# Substitutions in a minibinder against Replication factor A protein 3

The target was Replication factor A protein 3 from Agaricomycetidae.

Target sequence: MVEISSPRVNSARLAAFVGRTVRVPCKVLKFQGSSAIVEACDGGNIEVRLSPSNELTATYVEIIGQVLGDATIKFLGAVSLDSDKELDMKLVNDVVELTFDPRFKKMFPQ

Starting binder sequence: QNKIKEYLSSDFYEFLVENEEDLKESLLEYISEEEADSKLKAFKDIAKKVKAPKIFKRLKKKINKKLIKVIAYLLFIQ

Folding the sequences together gives this model.
């Protein structure tokens, strides 16, 4: 299935998408109760609310979730970004910001 | 202004050209070869024309296939 309405965001952009489903490339930092704390590609922390059946075992992931607040999302799914080496999250953030650059809007059908 | 903008557009365009084979290899995990060729061409055509931002300027020092695979996913799979 094609997901055509889930923009990629970093932590700074999260507040603009409250109520919407987004994709967040991030690093899983730790688990706290029924939540995971992740570091988005711009360095900001986000609380990811999980349900008991959720599995989040990779270190670098793209979280798909519904934005609940400025720094909180509800987990819907994840795509592993491969966790065996440190990713250059500054470059990942450059890619996220490219998708919001109006000069490249034609390349990102949303 | 014009010379700097032309150089920066070349940086993103040059990234796509220099890494095209690795980007395509990564995309084949998701899409057909025909679709991968079409998407790469479209990205290159746009990057050449729109004088892309200063991103990717220092990529070449630490590029590896794992990072290329992530970038391919983030650029092309939505």
């Amino acid at each position: 299935m094609v997901e055509i309405s889930s923009p990629r965001v970093n932590s700074a952009r999260l507040a603009a998408f409250v109520g919407r489903t987004v994709r967040v490339p991030c690093k899983v930092l730790k688990f706290q109760g029924s939540s995971a704390i992740v570091e988005a590609c711009d360095g900001g922390n986000i609380e990811v609310r999980l349900s008991p059946s959720n599995e989040l075992t990779a270190t670098y992931v793209e979280i798909i979730g519904q934005v609940l607040g400025d720094a909180t999302i509800k987990f819907l799914g994840a795509v592993s970004l491969d966790s065996d080496k440190e990713l250059d999250m500054k470059l990942v953030n450059d890619v996220v910001e490219l998708t919001f650059d109006p000069r490249f809007k034609k390349m990102f059908p949303q | 202004q014009n010379k700097i903008k032309e150089y920066l557009s070349s940086d993103f365009y040059e990234f796509l050209v220099e890494n095209e084979e690795d980007l395509k290899e990564s995309l084949l995990e998701y899409i057909s070869e025909e679709e991968a060729d079409s998407k790469l061409k479209a990205f290159k055509d746009i990057a050449k024309k729109v004088k892309a931002p200063k991103i990717f300027k220092r990529l070449k020092k630490k590029i590896n296939k794992k990072l290329i695979k992530v970038i391919a996913y983030l650029l092309f799979i939505q």

All structures and binding effects described here were predicted by computation, and none was measured experimentally.

1. F43L/F56Y was predicted to bind more tightly than the starting binder. In helix 3, L43 kept the contacts with target M107 and F108 and added target F104, while loop residue 56 lost its packing on target L91 and V95. Leucine may have fitted the nonpolar patch better, although the swaps were not tested separately. This mutant became the parent sequence.

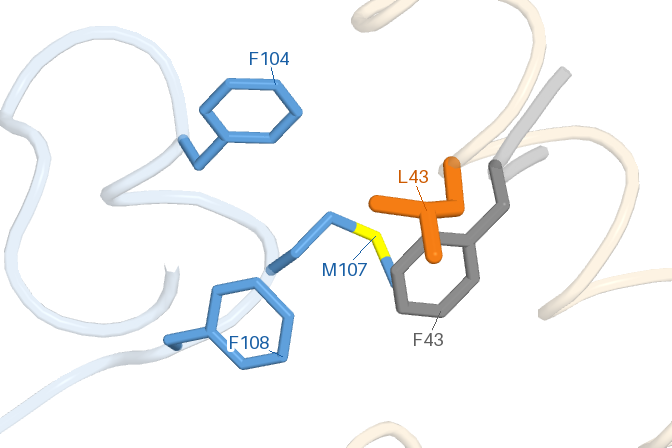
F43L beside target F104, M107 and F108, with the old side chain in gray, the new one in orange and target residues in blue. Dashes in these pictures mark polar contacts in a single prediction; the text counts only contacts that most of the models share.

2. Y56W/L75E was predicted to bind far more weakly than the parent sequence and was discarded. It could not be placed reliably on the target, so its contacts were unknown. Binder L75, in helix 4, had rested against target V95, and burying a charge there was a plausible cost, though the bulky tryptophan could also have contributed.

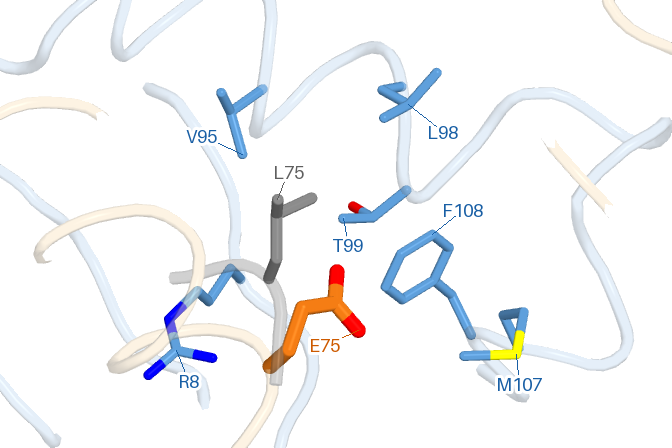
L75E laid onto the parent's pose, near target V95, L98, M107 and F108.

3. A47M/P53Q also gave much weaker predicted binding and was dropped. M47 in helix 3 pressed against target F104, which alanine had only grazed, and loop residue Q53 hydrogen-bonded to target R103. However, binder F12 and V50 both lost target F104. The longer methionine may have displaced them, or removing proline may have loosened the loop.

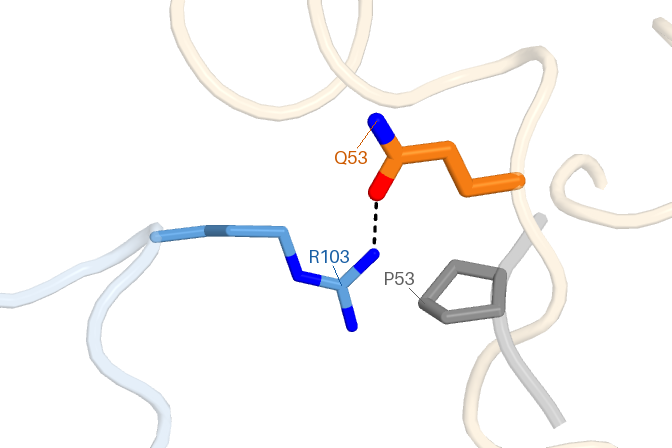
P53Q and target R103, with the parent superimposed on the new pose.

4. I55Y/Y56P left predicted binding about the same and was not adopted. In the binder's loop, I55 had only brushed target D94 and L98, and Y56 had no persistent partner. Neither replacement engaged the target, so little was lost or gained.

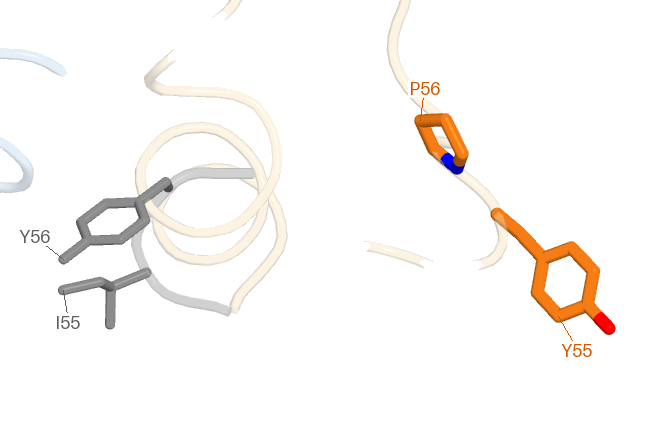
I55Y/Y56P with the parent laid onto the new pose and no target residue close enough to draw.

5. R58Y/L75I was predicted to bind more weakly and was rejected. Loop residue R58 had lain against target K90 and formed a salt bridge with target D94, whereas the uncharged tyrosine scarcely reached K90. Binder I75 kept target V95 and added F108. The lost charge pair, or the poorer fit of a β-branched residue in a helix, could have outweighed that addition.

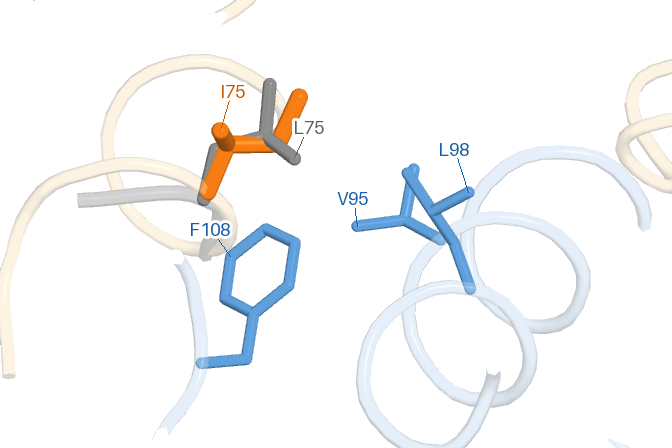
L75I with target V95, L98 and F108.

6. V50A/Y56F/R58K/K66S had essentially no effect on predicted binding, and the parent sequence stood. Binder A50 still met target R103 and F104, while F56 packed against target L91, D94 and V95 and made a backbone hydrogen bond with D94. Binder K58 lost the arginine's contacts, and S66 replaced a salt bridge to target D84 with a hydrogen bond. Gains and losses may have cancelled.

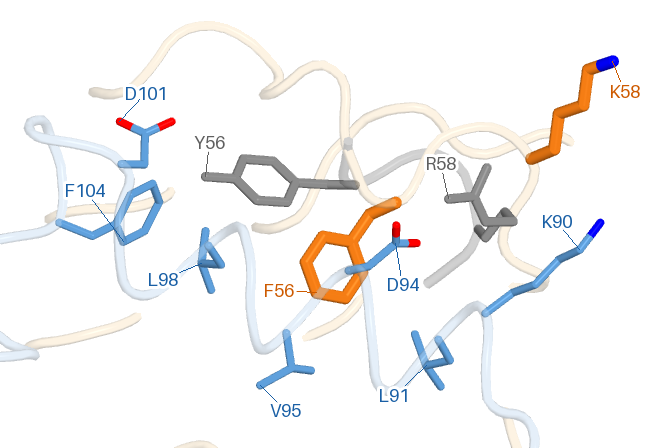
Y56F and R58K near target K90, L91, D94 and V95.

7. A42R/R58L was predicted to bind about as tightly as the parent sequence and was not kept. R42 in helix 3 reached the backbone of target K106 with a hydrogen bond and leaned on target M107. Binder L58 traded target K90 and D94 for L91, which binder L59 lost, while I71 and L75 gained nonpolar contacts. The salt bridge to target D94 thus appeared replaceable in this setting.

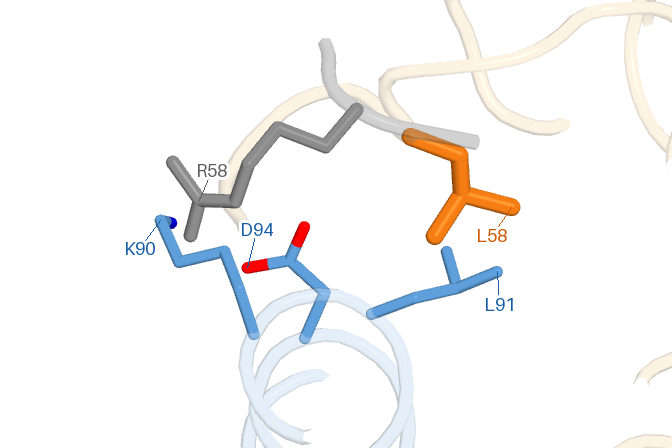
R58L with target K90, L91 and D94.

8. E6D/Q78N was predicted to bind more tightly. At the binder's C-terminus, the shorter amide stayed against target S5 and exchanged a backbone hydrogen bond with target R23 for a hydrogen bond to target R8. Binder K51 also gained a backbone hydrogen bond with target R103. Position 6, in helix 1, had no lasting contact in either form, making Q78N the likelier but unproven cause. Both swaps entered the parent sequence.

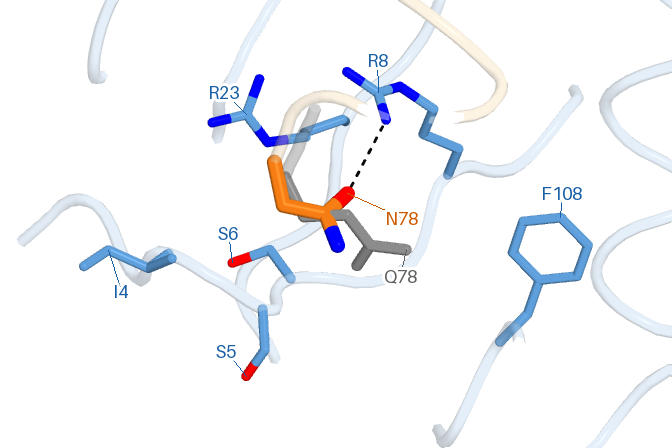
Q78N among target S5, R8 and R23.

9. K5Y/E25K/I55K/N78Q weakened predicted binding and was set aside. Restoring Q78 replaced the hydrogen bond to target R8 with one to target S5, and binder K51 lost its bond to target R103. Binder Y5 and L8 gained packing on target R103 and L98, respectively, while K25 and K55 had no stable partners. The result fitted a preference for N78 without isolating it.

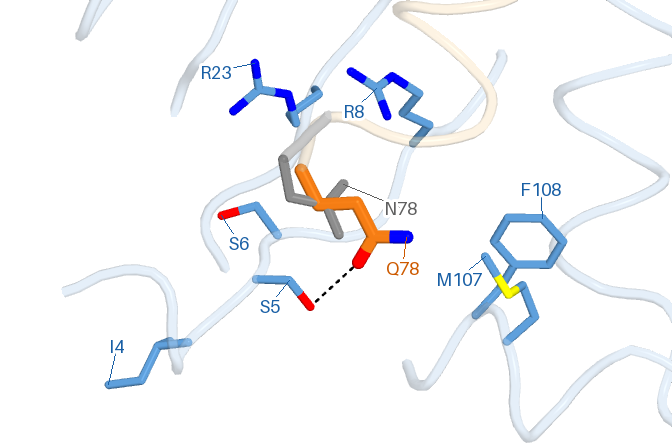
N78Q among target S5, R8 and R23.

10. A42L/I77L was predicted to bind more weakly, so the parent sequence was retained. Binder L42 packed against target K106 and M107, and L77 preserved the backbone hydrogen bond to target R8. Binder I55 gained target D94, but V70 lost target L81. These contacts did not clearly explain the decline.

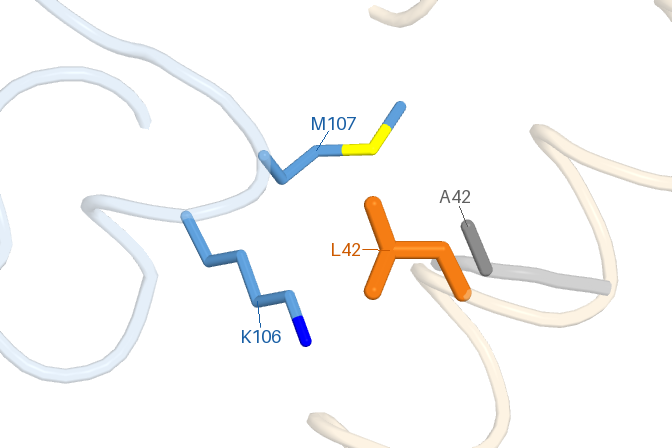
A42L beside target K106 and M107.

11. L40I/I46E/K66S/L67Q was predicted to bind more tightly and became the parent sequence. In helix 4, L67 had touched only target L91. Glutamine kept that contact, added target L87 and D88, and hydrogen-bonded to the backbone of target E86 and D88, while binder S66 settled against target K85. In helix 3, E46 kept target M107 but lost F104, and I40 made no regular contact. Elsewhere, binder Y56, R58 and L59 gained contacts, although L43 lost target F104 and N78 lost its bond to target R8. An amide suits the exposed backbone of a loop, so Q67 offered a plausible explanation, but the gain belonged to the swaps as a set.

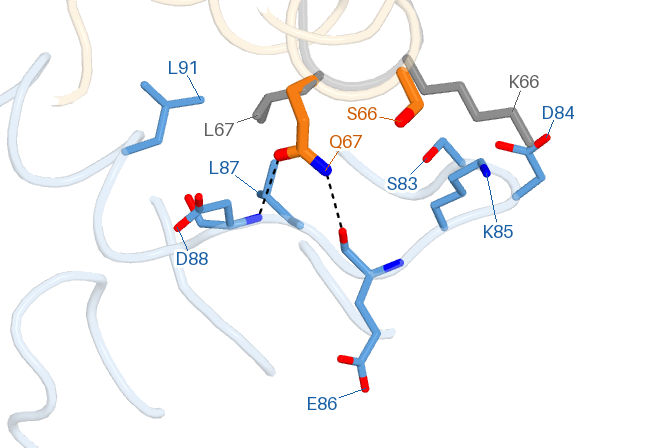
L67Q and K66S along target residues S83 to D88 and L91.

12. With K51R/A52R/R58E/L74F, the binder was predicted to bind far more weakly, and the swaps were discarded. None of the new loop residues held the target, and binder Y56 and L59 also lost contacts. F74 in helix 4 kept the leucine's partners and added target P25 and L81. Repulsion between binder E58 and target D94 may have helped dislodge the loop, though crowding by F74 was not excluded.

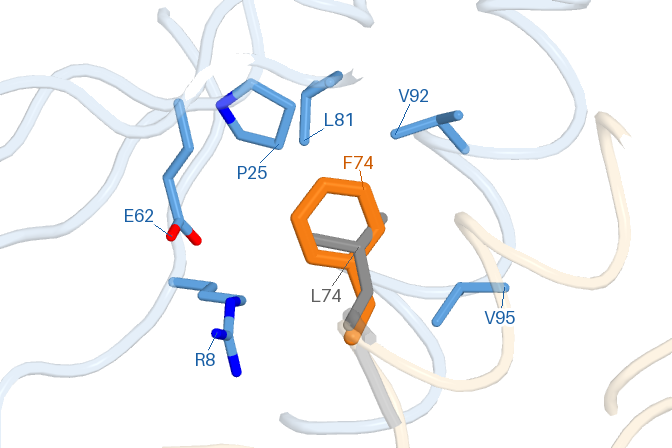
L74F with target R8, P25, L81 and V92.

13. Y7F/A42I/A52P/R58K greatly weakened predicted binding and was rejected. Binder F7 gained target L91 and D94, and I42 packed against target M107. However, P52 and K58 had no lasting contacts, and binder Y56 lost its packing on target E97 and L98 and its hydrogen bond to target D101. Because R58K had been tolerated in mutant 6, on an earlier parent sequence, distortion of the loop by proline was a possible contributor.

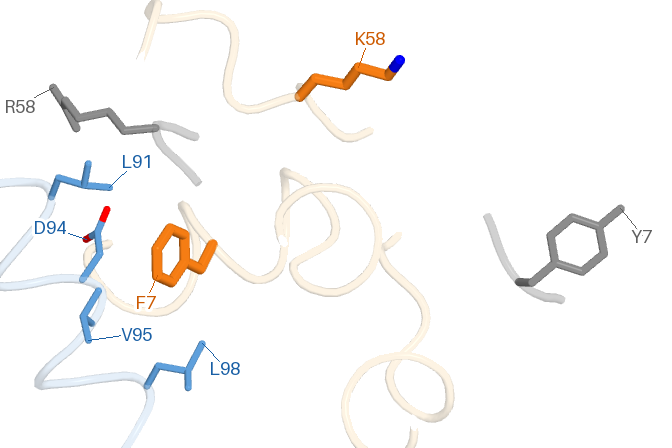
R58K and Y7F near target L91, D94, V95 and L98, with the parent laid onto the new pose.

14. L43V/I71Y was predicted to bind much more weakly and was dropped. The shorter V43 kept target M107 but no longer reached F108. In helix 4, Y71 kept target L91 and V92 but lost V95, and binder R58, L59 and Q67 also lost contacts. Valine may have underfilled one hydrophobic site while tyrosine overfilled another.

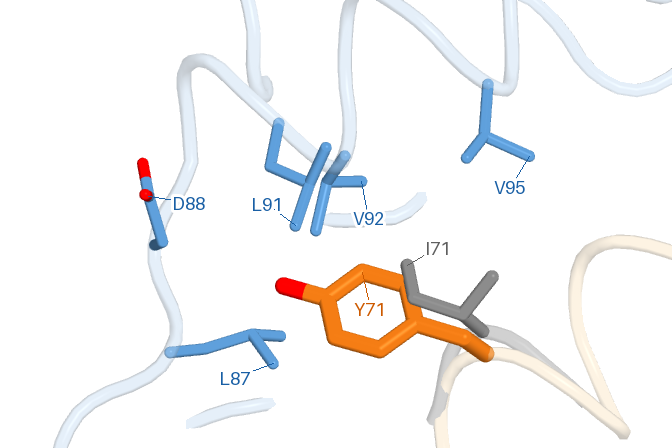
I71Y with target L87, L91, V92 and V95.

15. Predicted binding was weaker for L59R/Y73F, which was not carried forward. Loop residue L59 had covered target L91, D94 and V95, and arginine held none of them. Binder Y56 lost contacts as well. In helix 4, F73 still lay on target V79 and L81 but, lacking the hydroxyl, lost the hydrogen bonds to target R23 and E62. Either swap could have been responsible.

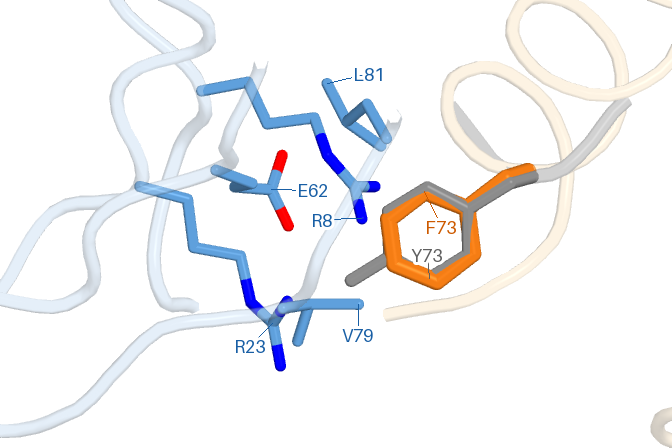
Y73F with target R23, E62, V79 and L81.

16. E20Y/K60R made no appreciable difference to predicted binding, and the parent sequence stayed in place. Neither binder position 20, in helix 2, nor position 60, in the loop, engaged the target consistently before or after the swaps, in keeping with the neutral result.

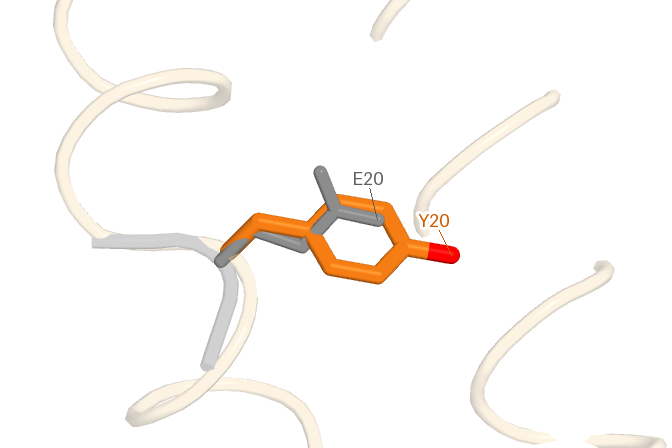
E20Y, with no target residue near enough to be shown.

17. R58L/Y73F/L75K/N78D was predicted to bind far more weakly and was discarded. No reliable complex emerged from which to read new contacts. As in mutant 2, a charged residue had replaced binder L75, which in this parent sequence sat against target V95 and F108. That shared feature suggested that the site disfavored either charge, although the other swaps, including loss of the Y73 hydroxyl, could also have mattered.

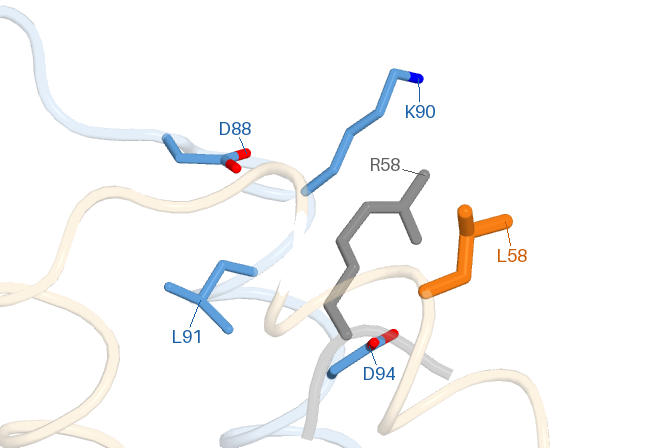
R58L laid onto the parent's pose, near target D88, K90, L91 and D94.

18. F12L/E46I/Y56F/Q67L was predicted to bind more weakly and was not kept. Binder L12 retained target L98 and F104, and I46 moved from target M107 to F104. F56 lost the hydrogen bond to target D101 and shifted to target L91 and V95, while binder R58 disengaged. L67 gave up the bonds to the backbone of target E86 and D88. Nonpolar packing apparently did not make up for these polar interactions.

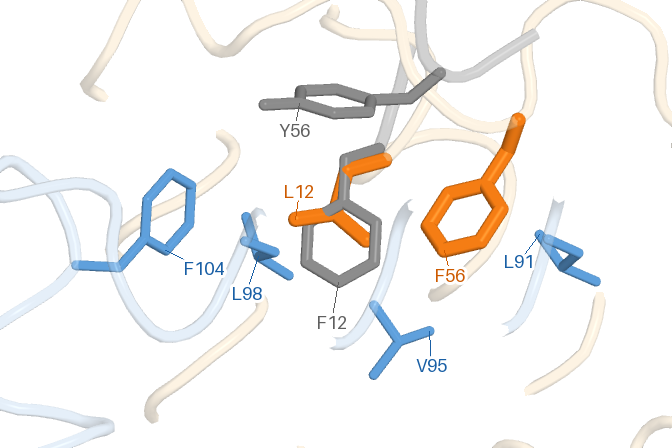
Y56F and F12L near target L91, V95, L98 and F104, with the parent superimposed on the new pose.

19. D6E/V50A/R58K/F76I gave weaker predicted binding and was rejected. Binder A50 lost target F104, K58 kept none of the arginine's contacts, and Y56 lost interactions with target E97, L98 and D101. Binder positions 6 and 76 had no stable partners in either form. V50A and R58K had been tolerated in mutant 6, so any cost from them probably depended on the surrounding sequence.

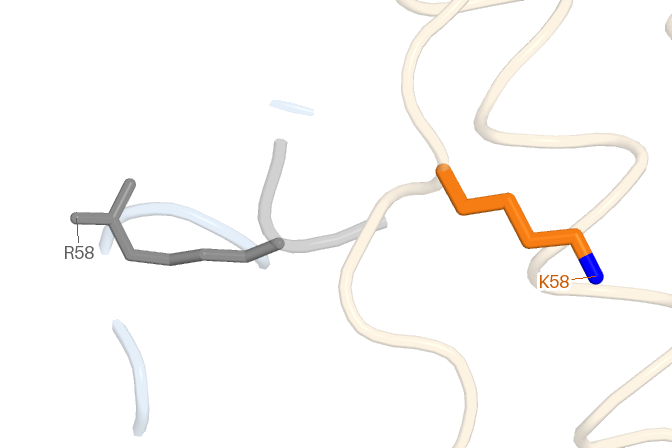
R58K with the parent laid onto the new pose and no target residue within drawing range.

The best design was mutant 11, which carried E6D/L40I/F43L/I46E/F56Y/K66S/L67Q/Q78N. It was predicted to bind far more tightly than the starting binder, and its interface was modelled with confidence.

Final binder sequence: QNKIKDYLSSDFYEFLVENEEDLKESLLEYISEEEADSKIKALKDEAKKVKAPKIYKRLKKKINKSQIKVIAYLLFIN

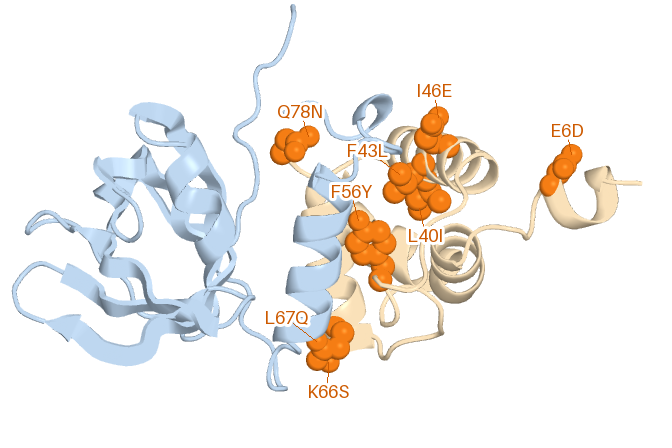
The final complex, with the target in pale blue, the binder in pale orange and side chains that differ from the start as orange spheres.

Overall, the predictions favored closely fitted nonpolar side chains over the target's helical surface. Binder L59, I71, L74 and L75 together covered target L91, V92 and V95, with V70 alongside on target L81 and L87. Binder F12, L43, A47 and V50 covered the patch formed by target L98, F104, M107 and F108. Size appeared to matter, with leucine favored at binder position 43, alanine at 47 and isoleucine at 71.

Around this core, the predictions favored hydrogen-bonding side chains: glutamine at binder position 67 for the backbone of target E86 and D88, tyrosine at 73 for target R23 and E62, and tyrosine at 56 for target D101. The favored design also had arginine at 58 against target K90 and L91, asparagine at 78 beside target S5, and backbone hydrogen bonds from positions 74 and 77 to target R8.

The predictions disfavored mutants that put a charge at binder position 59 or 75, removed the Y73 hydroxyl, or pulled the final design's loop away from target D94 to D101. Added contacts elsewhere often failed to compensate. Since every mutant combined several swaps, these preferences at individual positions remained inferences.